Q: The target is the ferrous iron transporter FeoA-like domain-containing protein from Flavobacteriaceae.

Target sequence: MVMTLDQLPKSQPSVIKAINTENVPLKLIEIGCMAGNIVEVLQVAPLADPIYIKVNDSFMSIRRDLAEQIEVELI

Starting antibody Fv: VH: QVQLVQSGGEVKKPGASVKVSCKASGYIFDDYAISWVRQAPGQGLEWMGWIVPGIGLTNYEQKFQGRVTMTTDTSTGTAYMELRSLTSDDTAVYYCARLGDSDEGFSVGTRMDVWGQGTTVTVSS VL: DIQLTQSPDSLAVSLGERATINCKSSQSIDQNIFGFKLLAWYQQKPGQPPKLLIYWASTRASGVPDRFSGSGSGTDFTLTISSLQAEDVAVYYCQQSFKMTFTFGGGTKVDIK

Structure prediction before any mutation:
């Protein structure tokens, strides 16, 4: 099942399938948010933004408008 | 201007607990985790753990597991660290620090970019 | 359990000369297929909190002078101060962030010779 990262349930490891490189900062890609890498949502802030994720064993927070640019597929 | 302002120094007896506060301002508190680091006199830096604001995912260093509790109050933008069962080995300056860098809609928890001024905790009999 | 070993423990360098600080990790801290390097460097002056200098091994934090540079990969990392200034007298710490946990090196004290 393919969805965007902002729709991914907590604790569900998934593979990044695609990222809209025109709408995301290059630095996000450089830290490993790109196709083929594993992502997992750790927690969502109380107001539903930002989303706290693990990407390849690195912790980060990401706002929903960037997470919408990242397609994921459940493992 | 991004700032972390910590509570004042404390003197405690062995066996007591201490709770240090860290008030954040100048940024969106929920966007960043808060890390706690201590430094004993004349010694290096020792990471204690981090907390994600809100309902609060935590990750404690194994040495402190069971003795430390980290919490946040998102309505005031304040992080707290409580250390229990104090001994003289816990005498140190305790720092809070924001995990990540600013801006662009994401923050990576690989570094501590803004630090509080430190809170001296002295444990003596 | 990743341990960081800094060397030397202290070093004295003449004003305007090059200072080199080494940090060695007990295992590789390159995190993914792109060699993402999970090492940061901090400066701490007496009575002050640490200040971030370098992250991801070689990226300077905002406002950090060009004379500070970082390099390295895998287990071996270096902080270089190309031309030591009086205000650079401090203790320097490396820090790793592998698997969302953090370890600091023991510190390197830099003084003017």
């Amino acid at each position: 099942m393919v969805m965007t990262l902002d729709q991914l349930p907590k604790s569900q490891p998934s593979v990044i399938k695609a990222i809209n490189t025109e709408n995301v900062p290059l630095k996000l890609i450089e830290i490993g948010c790109m196709a083929g890498n594993i992502v997992e949502v750790l927690q969502v802030a109380p107001l539903a933004d930002p989303i706290y994720i693990k990407v390849n064993d690195s912790f980060m927070s990401i706002r929903r408008d960037l997470a919408e640019q990242i397609e994921v597929e459940l493992i | 201007q991004v700032q972390l302002v910590q509570s004042g120094g404390e003197v405690k007896k062995p066996g007591a607990s201490v709770k240090v506060s860290c008030k954040a301002s100048g940024y969106i508190f929920d966007d960043y985790a808060i890390s706690w680091v201590r430094q004993a006199p004349g010694q290096g830096l020792e990471w204690m753990g981090w907390i994600v604001p809100g309902i609060g995912l935590t990750n404690y260093e194994q040495k402190f597991q069971g003795r430390v509790t980290m919490t946040t109050d998102t309505s005031t933008g304040t992080a707290y660290m409580e250390l229990r069962s104090l001994t003289s080995d816990d005498t140190a300056v305790y720092y809070c620090a924001r995990l990540g860098d600013s801006d662009e809609g994401f923050s990576v928890g690989t570094r501590m970019d803004v630090w509080g001024q430190g809170t001296t905790v002295t444990v003596s009999s | 359990d990743i341990q960081l070993t800094q060397s030397p423990d202290s070093l004295a360098v003449s004003l305007g000369e090059r200072a080199t600080i080494n940090c060695k990790s007990s295992q590789s801290i390159d995190q993914n297929i792109f060699g993402f390097k999970l090492l940061a460097w901090y400066q701490q002056k007496p009575g002050q909190p640490p200040k971030l200098l370098i992250y991801w091994a070689s990226t300077r934090a905002s406002g950090v002078p060009d004379r500070f540079s970082g390099s390295g990969s895998g287990t071996d990392f270096t902080l270089t101060i190309s031309s030591l200034q009086a205000e650079d007298v401090a203790v320097y710490y490396c820090q790793q962030s592998f698997k969302m946990t953090f370890t600091f090196g023991g510190g390197t004290k830099v003084d003017i010779k």

A: Every structure and binding outcome discussed here is a prediction, with no measurement behind it.

Q: Numbering sequentially along the heavy chain (HC) and light chain (LC), what does HC W50L + HC S107V do?

A: It is predicted to impair binding. In the starting design, HC W50 in CDR-H2 rests against target F59, and HC S107 in CDR-H3 forms a backbone-to-backbone hydrogen bond with target S61. The variant has no reliably modelled pose, so its contacts are unknown and neither replacement can be singled out. The starting design remains the incumbent.

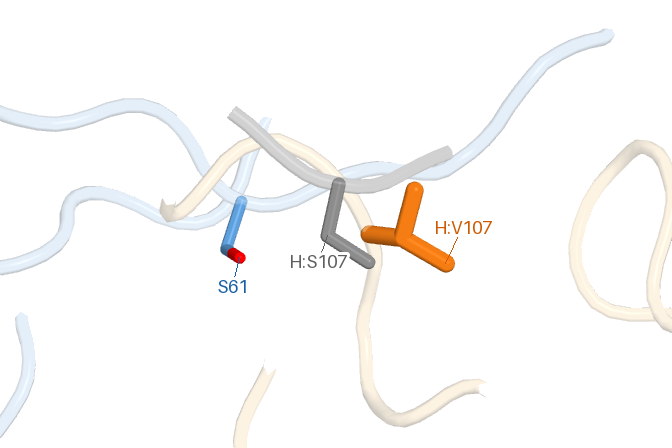
HC S107V beside target S61, with the old side chain in gray, the new one in orange and the target in blue. The close-ups each come from a single predicted structure, whose polar contacts are dashed; the discussion ignores those that don't recur across predictions.

Q: What about HC F106M + LC F34Y?

A: Predicted affinity is lower. HC F106 in CDR-H3 sits among target P25, K27, L28, I31, M60, I62 and L66, a largely hydrophobic patch, while LC F34 in CDR-L1 touches target M34. Flexible methionine may fill that patch less well than a ring, but this variant cannot be placed with confidence, and the added tyrosine hydroxyl could also matter. Neither replacement is kept.

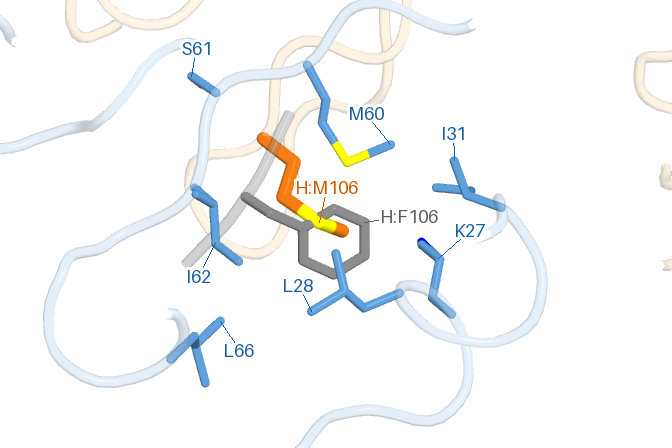
HC F106M with target K27, L28, I31, M60, S61, I62 and L66.

Q: And HC W50A alone?

A: It is predicted to bind worse, so the incumbent stays. Alanine removes the broad indole ring that lies against target F59. No dependable pose emerges, but the single replacement suggests that the tryptophan matters, either by covering target F59 or by supporting the neighboring antibody loops.

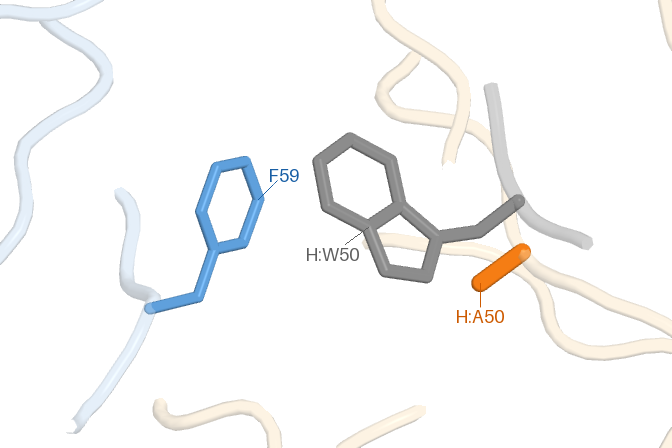
HC W50A next to target F59.

Q: How does HC G109F fare?

A: Predicted affinity is far higher, and this variant becomes the incumbent. The glycine in CDR-H3 offers only a main-chain hydrogen bond to target F59. Phenylalanine keeps that bond and lays its ring against target Y52, F59, M60 and S61. Nearby, HC L57 gains contact with target F59 as HC A33 loses it. The likely benefit is that the ring buries strand surface that glycine cannot cover.

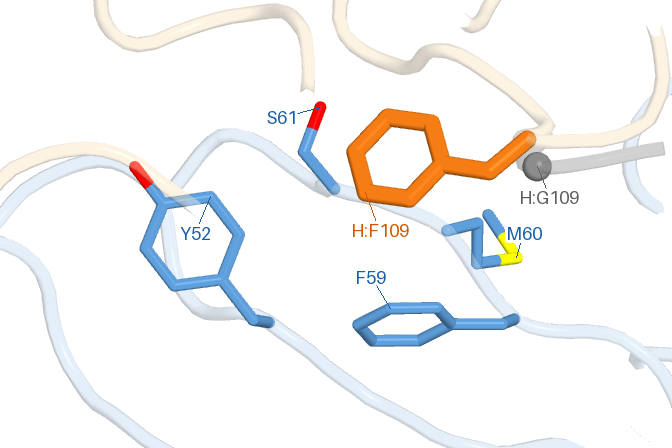
HC G109F among target Y52, F59, M60 and S61.

Q: What happens with HC I55M + LC F102Y?

A: The pair is predicted to improve binding, and both join the incumbent. HC position 55 in CDR-H2 touches target Q43 with either side chain. LC F102 in CDR-L3 has no consistent target contact, whereas tyrosine just grazes target F59. HC L57 meanwhile loses its contact with that residue. These small shifts do not clearly explain the gain or show which replacement supplies it.

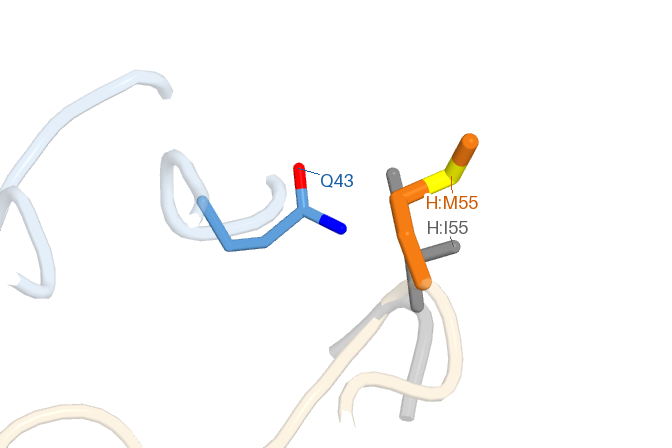
HC I55M beside target Q43.

Q: What does HC V108T do?

A: It is predicted to bind worse and is dropped. Both side chains at this CDR-H3 position touch target I31, but threonine swaps a methyl for a hydroxyl, probably a poorer match for a hydrophobic neighbor. Elsewhere, HC F106 loses target I31, HC D30 loses target A45, and HC D31 loses its backbone hydrogen bond to target S61. New hydrogen bonds from HC M55 to target Q43 and LC Q31 to the target I31 backbone apparently do not compensate.

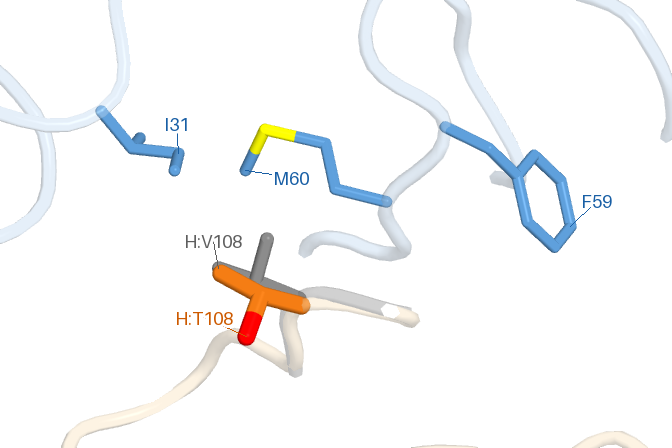
HC V108T with target I31, F59 and M60.

Q: And LC K99Q?

A: Predicted affinity is about the same, and the incumbent keeps lysine. Either residue in CDR-L3 rests against target D57. Since removing the positive charge makes little difference, this contact seems to depend little on charge attraction.

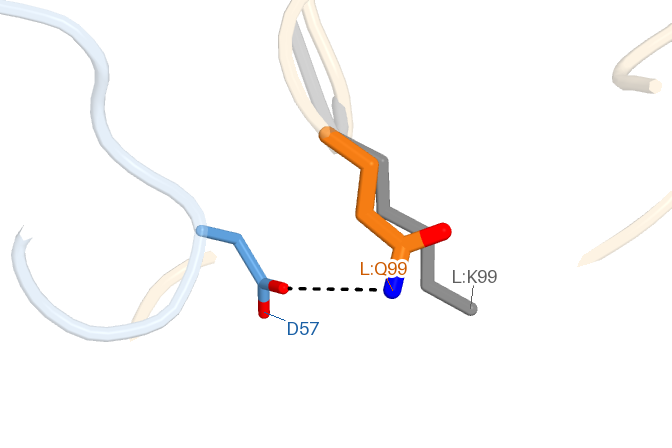
LC K99Q next to target D57.

Q: What comes of HC S107E + LC F36L?

A: This variant is predicted to bind far worse and is set aside. HC E107 retains the backbone bond with target S61, and LC L36 in CDR-L1 still touches target I31, as the phenylalanine does. Only the contact between HC D30 and target A45 disappears, which hardly explains so large a drop. A charge near the paired backbones or reduced cover of target I31 could be costly, but the pair does not separate these possibilities.

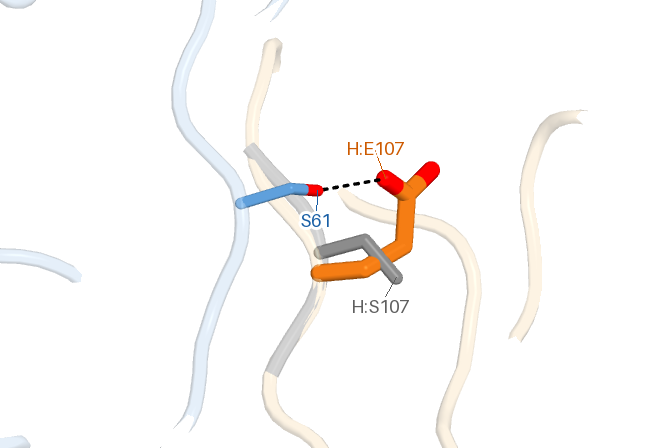
HC S107E beside target S61.

Q: How about LC F98L?

A: Predicted binding is essentially unchanged, so the incumbent stands. Phenylalanine and leucine at this CDR-L3 position both lie against target D57, suggesting that the contact does not need an aromatic ring.

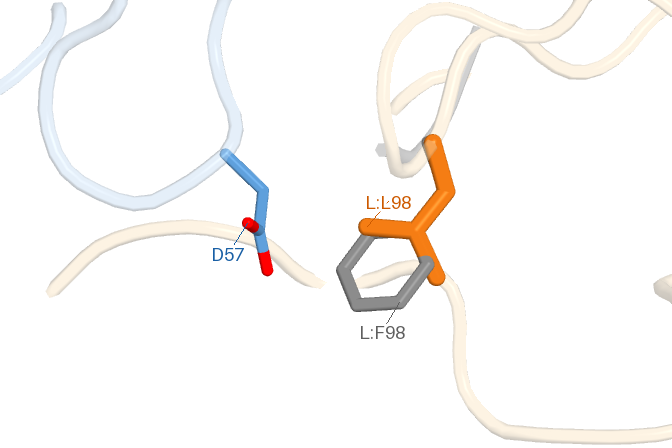
LC F98L with target D57.

Q: What is the effect of LC Y102M?

A: Predicted affinity is lower, and tyrosine stays. Its faint contact with target F59 gives way to no lasting target contact with methionine. That is a small loss to account for the result, so the ring may also help organize the surrounding loops.

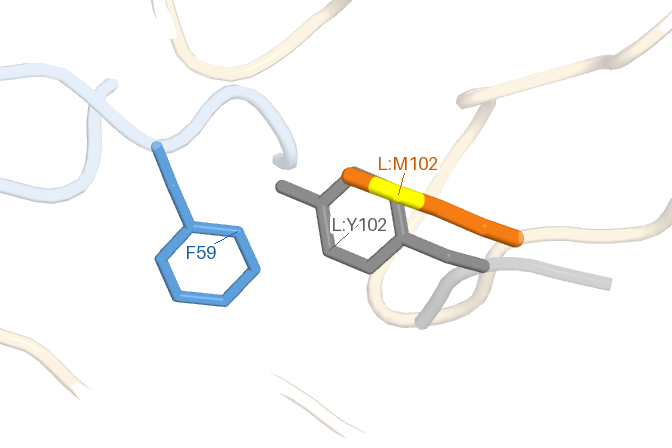
LC Y102M and target F59.

Q: And HC G54Q + HC D103L?

A: Together they are predicted to impair binding, and neither is kept. In CDR-H2, HC Q54 settles against target P46, which glycine only brushes. In CDR-H3, however, leucine gives up the salt bridge from HC D103 to target K27 and scarcely reaches that lysine. HC D31 also loses its bonds to target S61 and R63, and HC D30 loses target A45. These losses may outweigh new contacts from HC M55 to target A45 and Y52 and from LC Q31 to the target V55 backbone. Either replacement could be responsible.

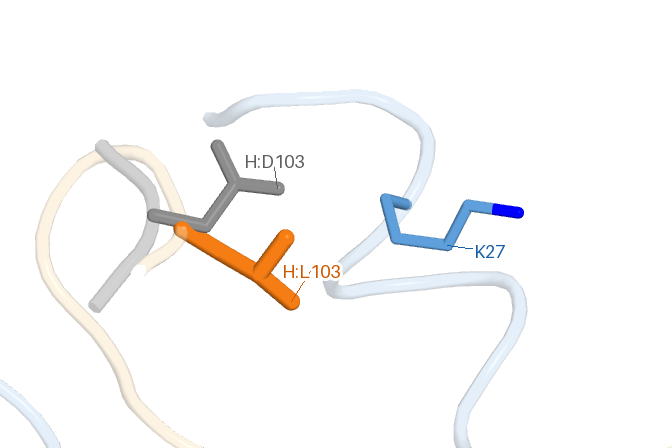
HC D103L beside target K27.

Q: What does HC F109L give?

A: It is predicted to bind worse, leaving phenylalanine in place. Leucine preserves the backbone bond and side-chain contact with target F59 but no longer reaches target Y52, M60 or S61. The links from HC D31 to target S61 and HC V52 to target F59 also go, as does the HC D103 salt bridge, although HC P53 and LC Q31 gain hydrogen bonds. Hydrophobicity alone seems insufficient here, with a broad ring spanning more of the surface.

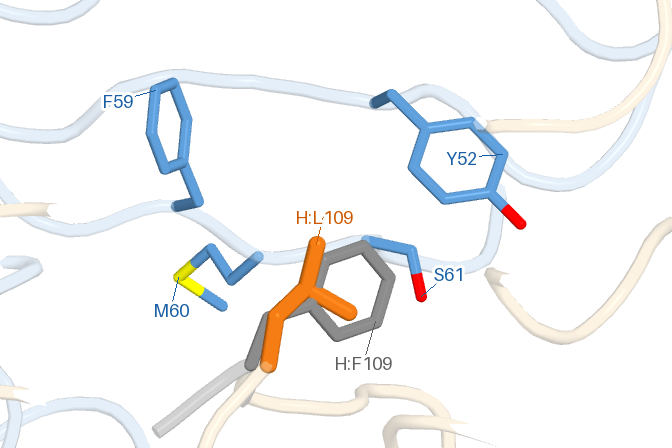
HC F109L among target Y52, F59, M60 and S61.

Q: How does HC D30L + HC D31S compare?

A: Predicted affinity is lower, so both CDR-H1 aspartates stay. Their backbone hydrogen bonds, to target Y52 and S61 respectively, survive the replacements. HC position 30 shifts its contact from target A45 to P46, while serine at HC position 31 loses the salt bridge with target R63. That lost charge pair is a plausible cause, though no variant isolates it.

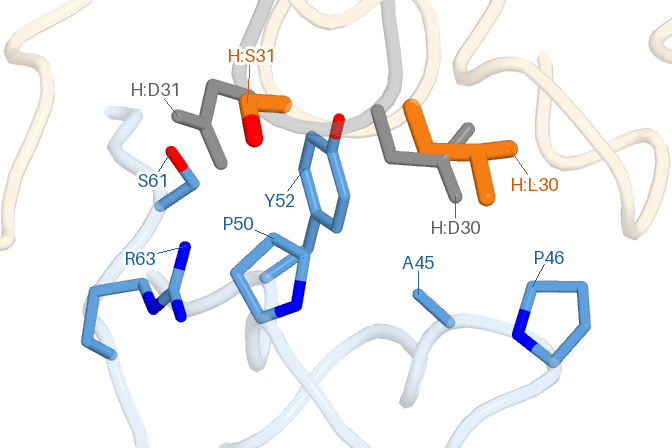
HC D30L + HC D31S with target A45, P46, P50, Y52, S61 and R63.

Q: What about HC D103V + HC G105Y?

A: Predicted affinity is far lower, and the incumbent holds. HC V103 loses both the salt bridge and the packing with target K27. HC Y105 keeps glycine's backbone bond with target R63 and adds contact with target P25. Losing a polar partner for the lysine may hurt, and so may replacing a glycine that allows CDR-H3 to turn tightly.

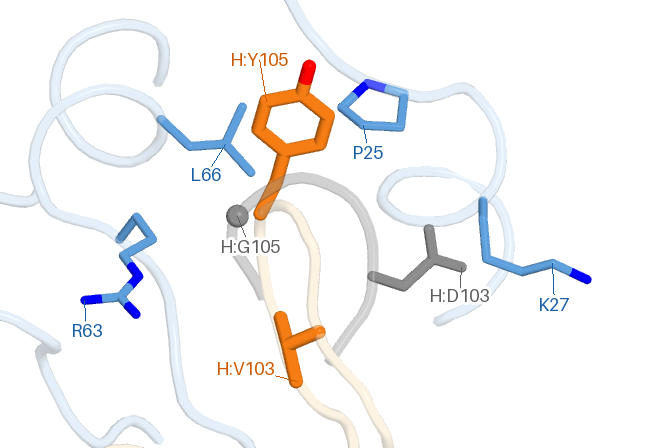
HC D103V + HC G105Y with target P25, K27, R63 and L66.

Q: And HC D103N + LC F98L?

A: This variant is predicted to bind better and becomes the incumbent, with both replacements. Asparagine stays against target K27 and trades the salt bridge for a hydrogen bond. LC L98 still touches target D57, while LC Q31 loses a hydrogen bond to target S58. LC F98L alone makes little difference, which points to HC D103N or to the combination. A neutral polar partner apparently suits target K27, though the contacts do not show why it should beat a charged one.

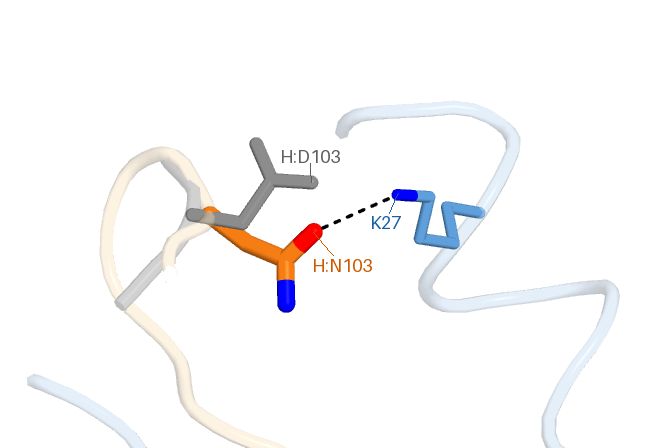
HC D103N next to target K27.

Q: What happens with HC G105V?

A: It is predicted to impair binding severely, so glycine stays. Valine retains the backbone bond with target R63 and adds contact with target L66. However, the hydrogen bonds from HC N103 to target K27 and HC D31 to target S61 vanish, along with the contact between HC L57 and target L42. As the tyrosine variant also suggests, this position may need glycine's small size or backbone freedom more than an extra contact.

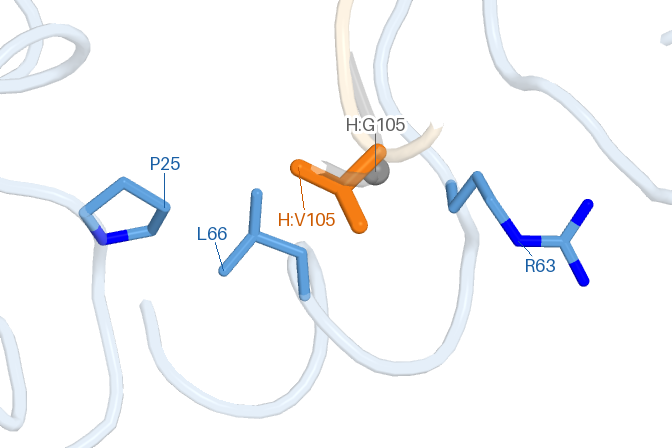
HC G105V with target P25, R63 and L66.

Q: Which design comes out best overall?

A: The incumbent carrying HC I55M + HC D103N + HC G109F + LC F98L + LC F102Y. It is predicted to bind far better than the starting design, and its interface is modelled with confidence.

Final sequence: VH: QVQLVQSGGEVKKPGASVKVSCKASGYIFDDYAISWVRQAPGQGLEWMGWIVPGMGLTNYEQKFQGRVTMTTDTSTGTAYMELRSLTSDDTAVYYCARLGDSNEGFSVFTRMDVWGQGTTVTVSS VL: DIQLTQSPDSLAVSLGERATINCKSSQSIDQNIFGFKLLAWYQQKPGQPPKLLIYWASTRASGVPDRFSGSGSGTDFTLTISSLQAEDVAVYYCQQSLKMTYTFGGGTKVDIK

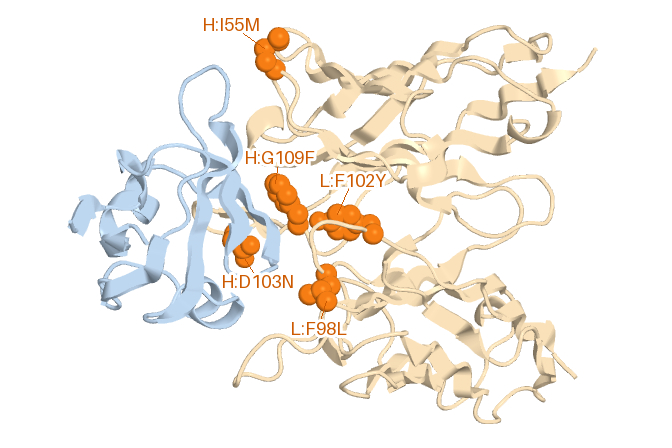
The whole final complex, with the target in pale blue, the binder in pale orange and the side chains that differ from the start as orange spheres.

Q: What does this target want from a binder?

A: The predictions favor a CDR-H3 whose backbone pairs with the target, joining HC positions 105, 107 and 109 to target R63, S61 and F59. Hydrophobic side chains surround that pairing. The clearest case is the ring of HC F109, spanning target Y52 and F59 through S61. HC W50 also covers target F59, HC V108 meets target I31, and HC F106 occupies the patch around target L28, I31 and M60. LC F34 and LC F36 add cover at target M34 and I31, though they and HC F106 are varied only in pairs.

Around this core, the predictions favor polar partners for the basic residues: HC N103 for target K27 and, less certainly, HC D31 for target R63. They prefer tyrosine to methionine at LC position 102, and tolerate leucine at LC position 98 or glutamine at LC position 99.

They disfavor adding bulk at HC G105, shrinking the rings at HC positions 50 and 109, and putting a hydroxyl at HC position 108. On evidence from paired replacements only, they also caution against aliphatic side chains at HC position 103 and against valine or glutamate at HC position 107.